The site on the target, small ribosomal subunit protein uS4, poses a problem of mixed chemistry: a helical surface crowded with lysine and arginine, interrupted by acidic and hydrophobic side chains. A 65-residue minibinder meets it with two helices. All structures and changes in binding described here are computed, not measured.

Target sequence: MGDPRKLRNKYERPKKLWDVDRLRHDKALESEYGLKNMRELWRATAELKKYRREARRLLSLTDEERKDDAKKILTKLAKFGILKDGSVLDDVLSLEVRAVLERRLQTMVLRKGLALTSAQSRQLITHGFIAVNNKIVTRPGYLVSVAEESVLSHARPIELQSKVVEDKPPTPAEKPEVKVEEPAS

Starting binder: DEDEEEKEEILKYMEERFKEFLEYAEEFIEEQEENDYDDDDAEPFFEVAFDFFEFMIKLYLKLLQ

Each variant is built on and compared with the working design, the best so far. Residue numbers refer to the binder unless assigned to the target.

## Variant 1

Glu8→Lys, Arg17→Lys, Asp40→Glu and Phe55→Gln together give a variant predicted to bind more loosely than the starting design. On helix 1, Lys17 keeps the packing on target Met38 but loses arginine's salt bridge to target Glu30 and contact with target Trp42. On helix 2, Glu40 gives up the bridge to target Arg53, and Gln55 lacks the ring's contacts with target Asp19 and Leu23. Position 8 makes no lasting contact. Any of these losses could contribute, and the starting design stays.

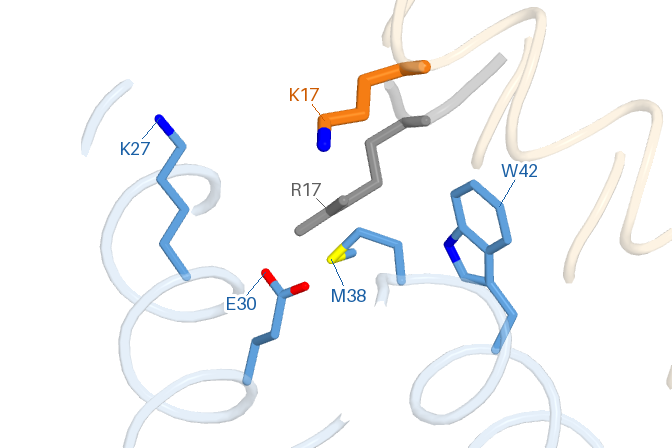
Arg17→Lys beside target Glu30, Met38 and Trp42, with the old side chain gray, the new one orange and the target blue. In every panel, a dashed line is a polar contact in that particular model; the text follows the consensus of the predictions, so the two can differ.

## Variant 2

Glu16→Lys is predicted to enhance affinity. The helix 1 glutamate has no persistent partner, and the lysine only grazes target Glu30, so the likely benefit is electrostatic: a positive charge replaces a negative one near an acidic group. Binder Glu20 also gains a hydrogen bond to the backbone of target Met38, and binder Glu47 a salt bridge to target Lys49. This becomes the working design.

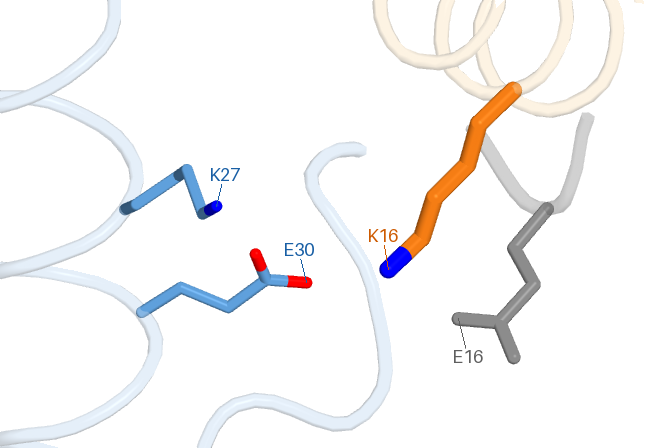
Glu16→Lys with target Lys27 and Glu30.

## Variant 3

Glu6→Leu, Pro44→Ala and Phe55→Tyr strengthen modelled binding. Leu6 packs on target Val20, a hydrophobic match replacing a glancing contact with target Trp18. Tyr55 keeps a ring against target Arg22, reaches target Trp18 and hydrogen-bonds to the backbone at target Asp19 and Leu23, which phenylalanine's side chain cannot do. Ala44 retains target Ala46 and Lys50 but not Lys49. Binder Glu9 and Glu47 gain bridges to target Arg24 and Arg53, respectively. The credit cannot be divided, and all three swaps carry forward.

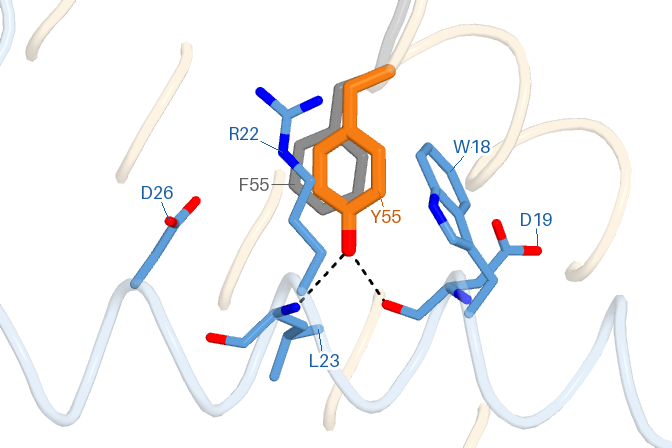
Phe55→Tyr among target Trp18, Asp19, Arg22, Leu23 and Asp26.

## Variant 4

With Tyr13→Pro, Glu20→Leu and Asp41→Val, the predicted hold is far looser, and no reliable complex emerges. Tyr13 had packed on target Leu23 and hydrogen-bonded to target Asp26; proline removes that side chain and probably distorts helix 1. Valine cannot replace Asp41's salt bridge to target Lys50. Leu20 would remove a like charge near target Glu30, but any benefit is hidden. The variant is dropped.

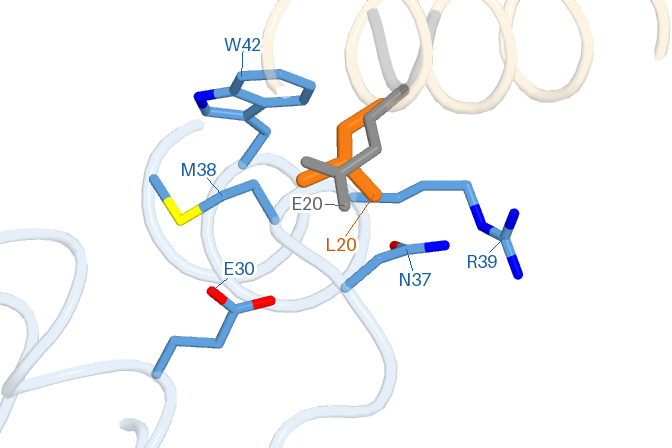
Glu20→Leu laid onto the earlier pose, near target Glu30, Met38 and Trp42.

## Variant 5

Glu9→Met, Asp40→Gln and Ala44→Ile are computed to destabilize binding. Met9 only brushes the target, forfeiting glutamate's bridges to target Arg24 and Lys27, and Gln40 loses an already marginal contact. The bulkier Ile44 meets target Arg43, Ala46 and Glu47, while binder Glu31 loses its bridge to that arginine. Lost charge pairing and crowding are both plausible causes. The working design stands.

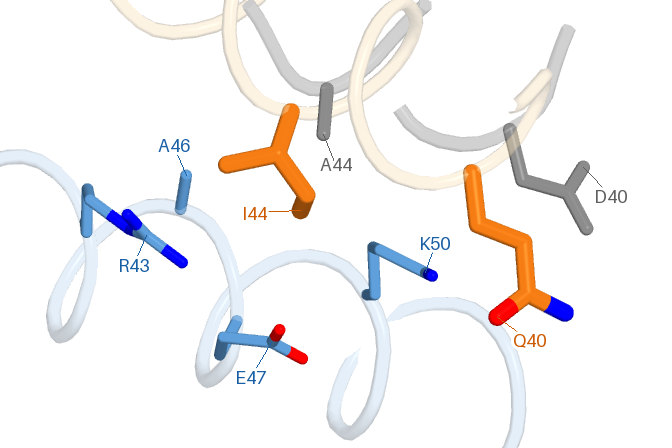
Ala44→Ile and Asp40→Gln, with the old binder laid onto the new pose, near target Arg43, Ala46, Glu47 and Lys50.

## Variant 6

Glu9→Arg, Lys16→Glu, Tyr24→Ile and Glu43→Asp are expected to loosen binding greatly, leaving its geometry uncertain. Arg9 would face its former partners, target Arg24 and Lys27, with a like charge, and Glu16 undoes variant 2. Isoleucine lacks the broad ring that Tyr24 lays against target Arg39, Trp42 and Arg43, and Asp43 shortens the reach toward target Arg53. None is kept.

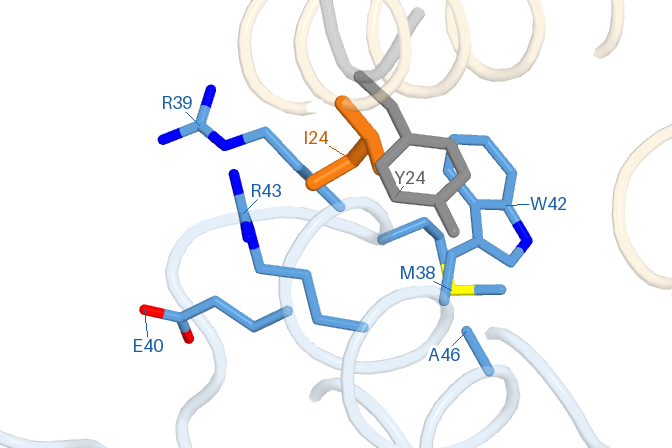
Tyr24→Ile laid onto the earlier pose, beside target Arg39, Trp42 and Arg43.

## Variant 7

Glu43→Tyr, Lys58→Leu and Leu59→Lys, all on helix 2, are predicted to reduce affinity. Tyr43 still lies against target Arg53, without the salt bridge, and Leu58 loses target Trp18. Lys59, replacing a faint contact with target Asp19, pairs with target Asp21 and the backbone of target Leu17. The binder shifts, however, and Glu9's bridges and Tyr13's hydrogen bond disappear, apparently outweighing the gains. The working design is unchanged.

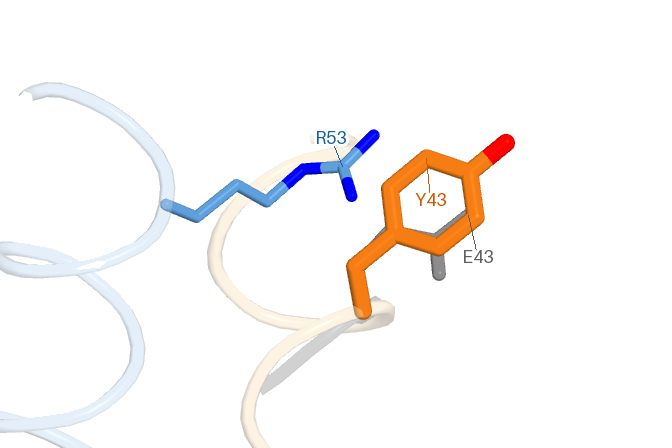
Glu43→Tyr beside target Arg53.

## Variant 8

Ala42→Ile weakens modelled binding. Neither side chain makes a steady target contact, so the interface offers no explanation. A β-branched residue may suit helix 2 less well than alanine, which is retained.

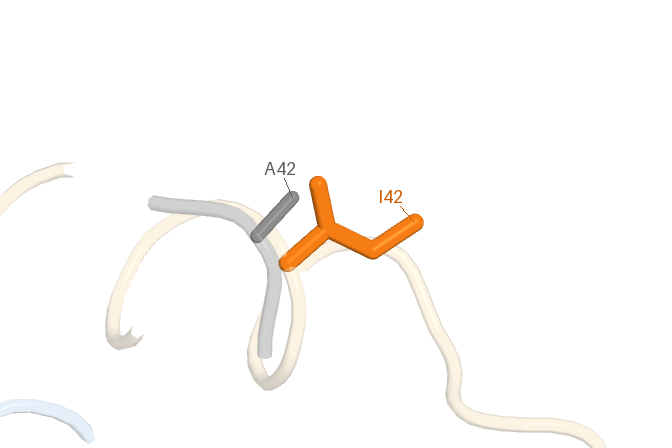
Ala42→Ile, with no target residue close enough to draw.

## Variant 9

After Leu61→Glu, the predicted hold is neither tighter nor looser. This position near the end of helix 2 has no lasting target partner in either form. Binder Tyr13 picks up target Lys27, and binder Tyr55 target Asp19, without evident benefit. The swap is not adopted here.

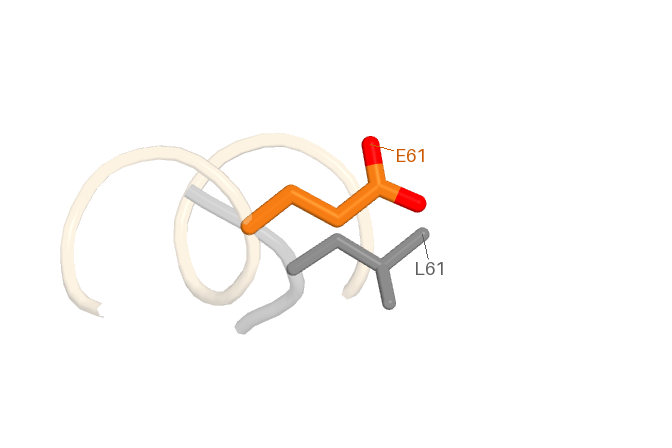
Leu61→Glu, with no target residue within drawing range.

## Variant 10

Lys16→Glu is strongly destabilizing for computed binding. The light contact with target Glu30 vanishes, as does binder Glu9's bridge to target Arg24. This single swap agrees with variant 2 and suggests that charge at position 16 matters much more than its sparse contacts imply. Lys16 stays.

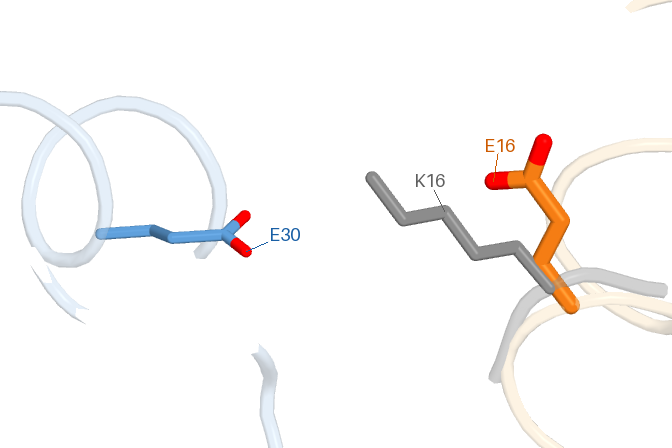
Lys16→Glu near target Glu30.

## Variant 11

Leu6→Tyr gives a variant predicted to bind more loosely than the working design. The ring packs on target Trp18 in place of Val20. Binder Glu9 loses its bridges to target Arg24 and Lys27, and binder Lys62 leaves target Asp19. Leucine seems to seat this end of helix 1 better, and it remains.

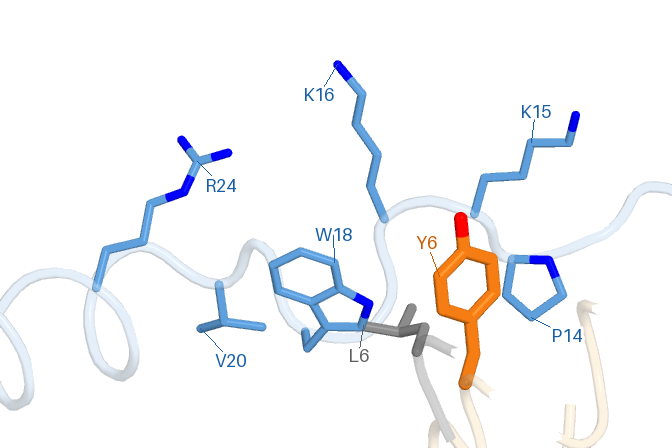
Leu6→Tyr near target Trp18, Val20 and Arg24.

## Variant 12

Arg17→His, Asp40→Ser and Asp41→Gly are predicted to reduce affinity sharply, with no dependable placement of the binder. Histidine, shorter and mostly neutral, is a poor substitute in Arg17's bridge to target Glu30. The other swaps strip negative charge from beside target Lys50 and Arg53, and glycine may loosen helix 2. All three are discarded.

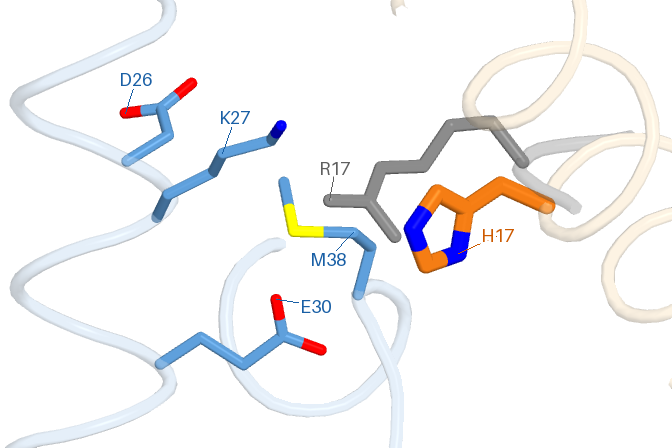
Arg17→His with target Asp26, Lys27, Glu30 and Met38.

## Variant 13

Glu31→Gly, Ala44→Pro and Lys62→His weaken modelled binding. Gly31 gives up the salt bridge to target Arg43 and may fray helix 1. Pro44 touches the same target residues as alanine, Ala46 and Lys50, though binder Glu47 loses its bridge to target Arg53. His62 adds a hydrogen bond to target Asp19, apparently too little to compensate. The working design stands.

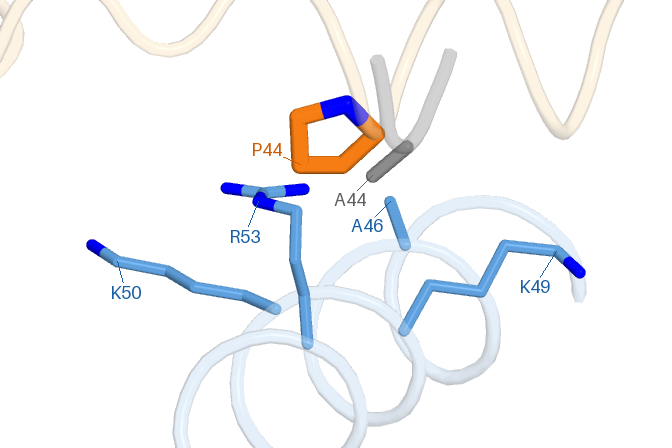
Ala44→Pro among target Ala46, Lys49, Lys50 and Arg53.

## Variant 14

With Glu23→Gln, Glu43→Leu, Leu61→Glu and Lys62→Arg, the predicted hold is tighter. Glu23 had only skimmed target Asn37, whereas Gln23 packs against and hydrogen-bonds to target Arg39. Leu43 rests on target Arg53 without a salt bridge, perhaps affordable because binder Glu47 also pairs with that arginine. Arg62 trades target Asp19 for slight contacts with target Lys16 and Val20. Glu61 stays off the interface and was neutral alone, which points to the other swaps without separating them. All four enter the working design.

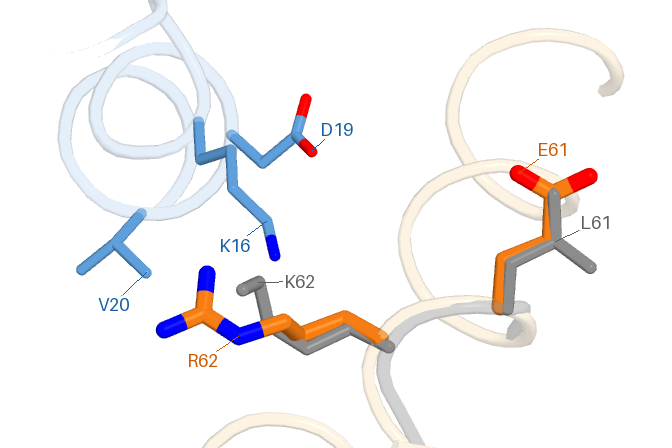
Lys62→Arg and Leu61→Glu, with target Lys16, Asp19 and Val20.

## Variant 15

Leu6→Phe, Phe21→Glu and Arg62→Ala are strongly destabilizing for computed binding, and the binder cannot be placed with confidence. Glu21 puts a charge where a ring had packed on target Trp42, a likely cost. Phe6 enlarges the side chain facing target Val20, recalling variant 11, while Ala62 removes only peripheral contacts. None carries forward.

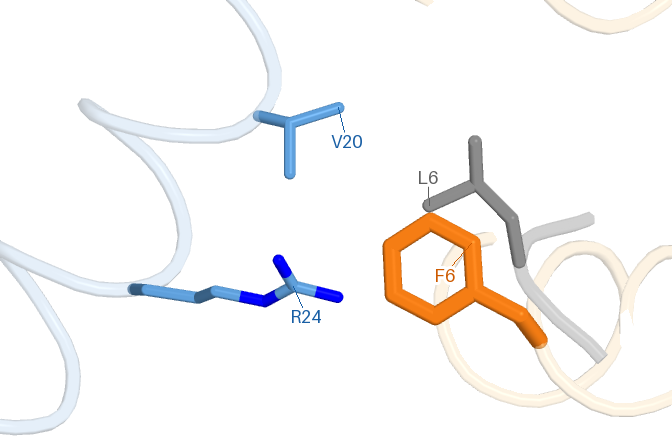
Leu6→Phe laid onto the earlier pose, near target Val20 and Arg24.

## Variant 16

Leu6→His, Glu47→Met, Asp51→Gln and Tyr55→Trp give a variant expected to bind far more loosely, with no trustworthy bound structure. Met47 and Gln51 remove the charges that pair with target Arg53 and Arg22, respectively. Tryptophan lacks the hydroxyl of Tyr55 and may be too large for its place, and His6 offers target Val20 a more polar partner. Their shares are unknown, and the variant is set aside.

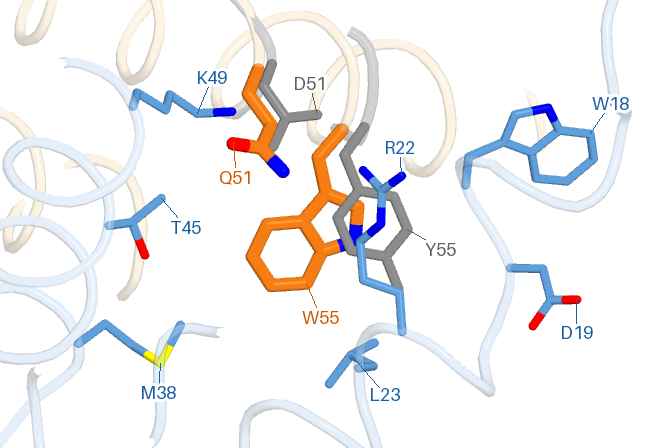
Tyr55→Trp and Asp51→Gln near target Asp19, Arg22, Leu23 and Lys49.

## Variant 17

Leu6→Pro, Leu43→Tyr, Ala44→Val and Phe52→Ala are predicted to reduce affinity greatly. Pro6 loses target Val20, and Ala52 still touches target Trp42 but with much less surface. Tyr43 keeps target Arg53, and Val44 adds target Lys49. The binder moves, shedding Glu9's bridges and Tyr13's hydrogen bond, which suggests that helix 1 is unseated. The working design is retained.

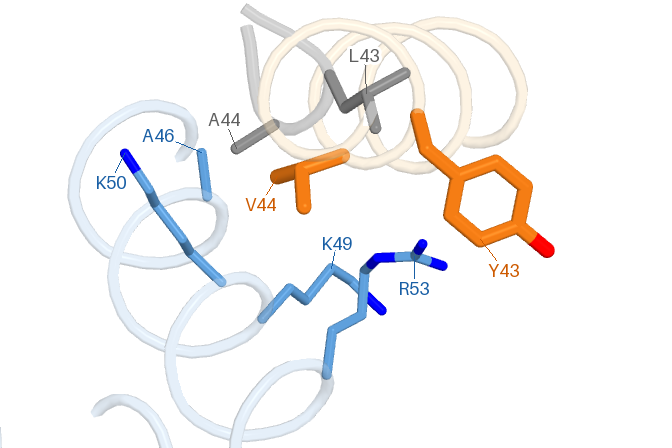
Ala44→Val and Leu43→Tyr beside target Ala46, Lys49, Lys50 and Arg53.

## The resulting design

Variant 14 is the best design overall, with a confidently modelled interface and far better predicted binding than the start. It carries Glu6→Leu, Glu16→Lys, Glu23→Gln, Glu43→Leu, Pro44→Ala, Phe55→Tyr, Leu61→Glu and Lys62→Arg.

Final binder: DEDEELKEEILKYMEKRFKEFLQYAEEFIEEQEENDYDDDDALAFFEVAFDFFEYMIKLYERLLQ

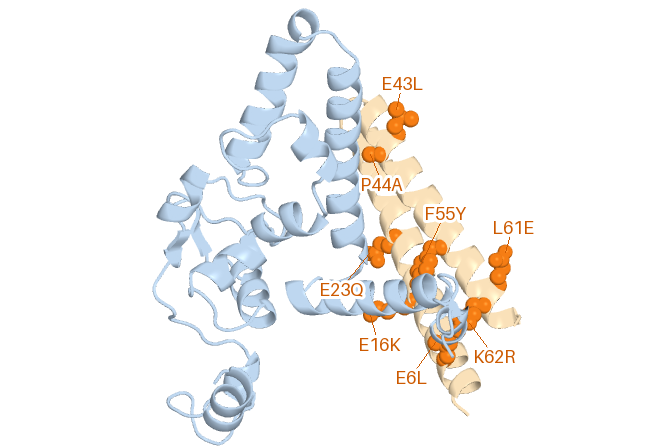
The final complex, with the target pale blue, the binder pale orange and side chains that differ from the start as orange spheres.

The predictions favor a hydrophobic center, with binder Phe21, Tyr24, Val48 and Phe52 around target Trp42. Toward one end, they favor leucine at 6 against target Val20, and tyrosines at 13 and 55, which combine packing with hydrogen bonds. Gln23 suits target Arg39, and nonpolar Leu43 and small Ala44 fit the stretch from target Ala46 to Arg53.

They also favor charge matched locally. Binder Glu9 pairs with target Arg24 and Lys27, Glu27 and Glu31 with target Arg43, Asp40 and Glu47 with target Arg53, Asp41 with target Lys50, and Asp51 with target Arg22. Near target Glu30 the preference reverses, to binder Lys16 and Arg17.

Single swaps argue most directly against glutamate at 16, tyrosine at 6 and isoleucine at 42. Combined swaps suggest, less certainly, avoiding new prolines or glycines in the helices, bulk at 44, loss of the rings around target Trp42, and removal of the acids that face the target's basic residues.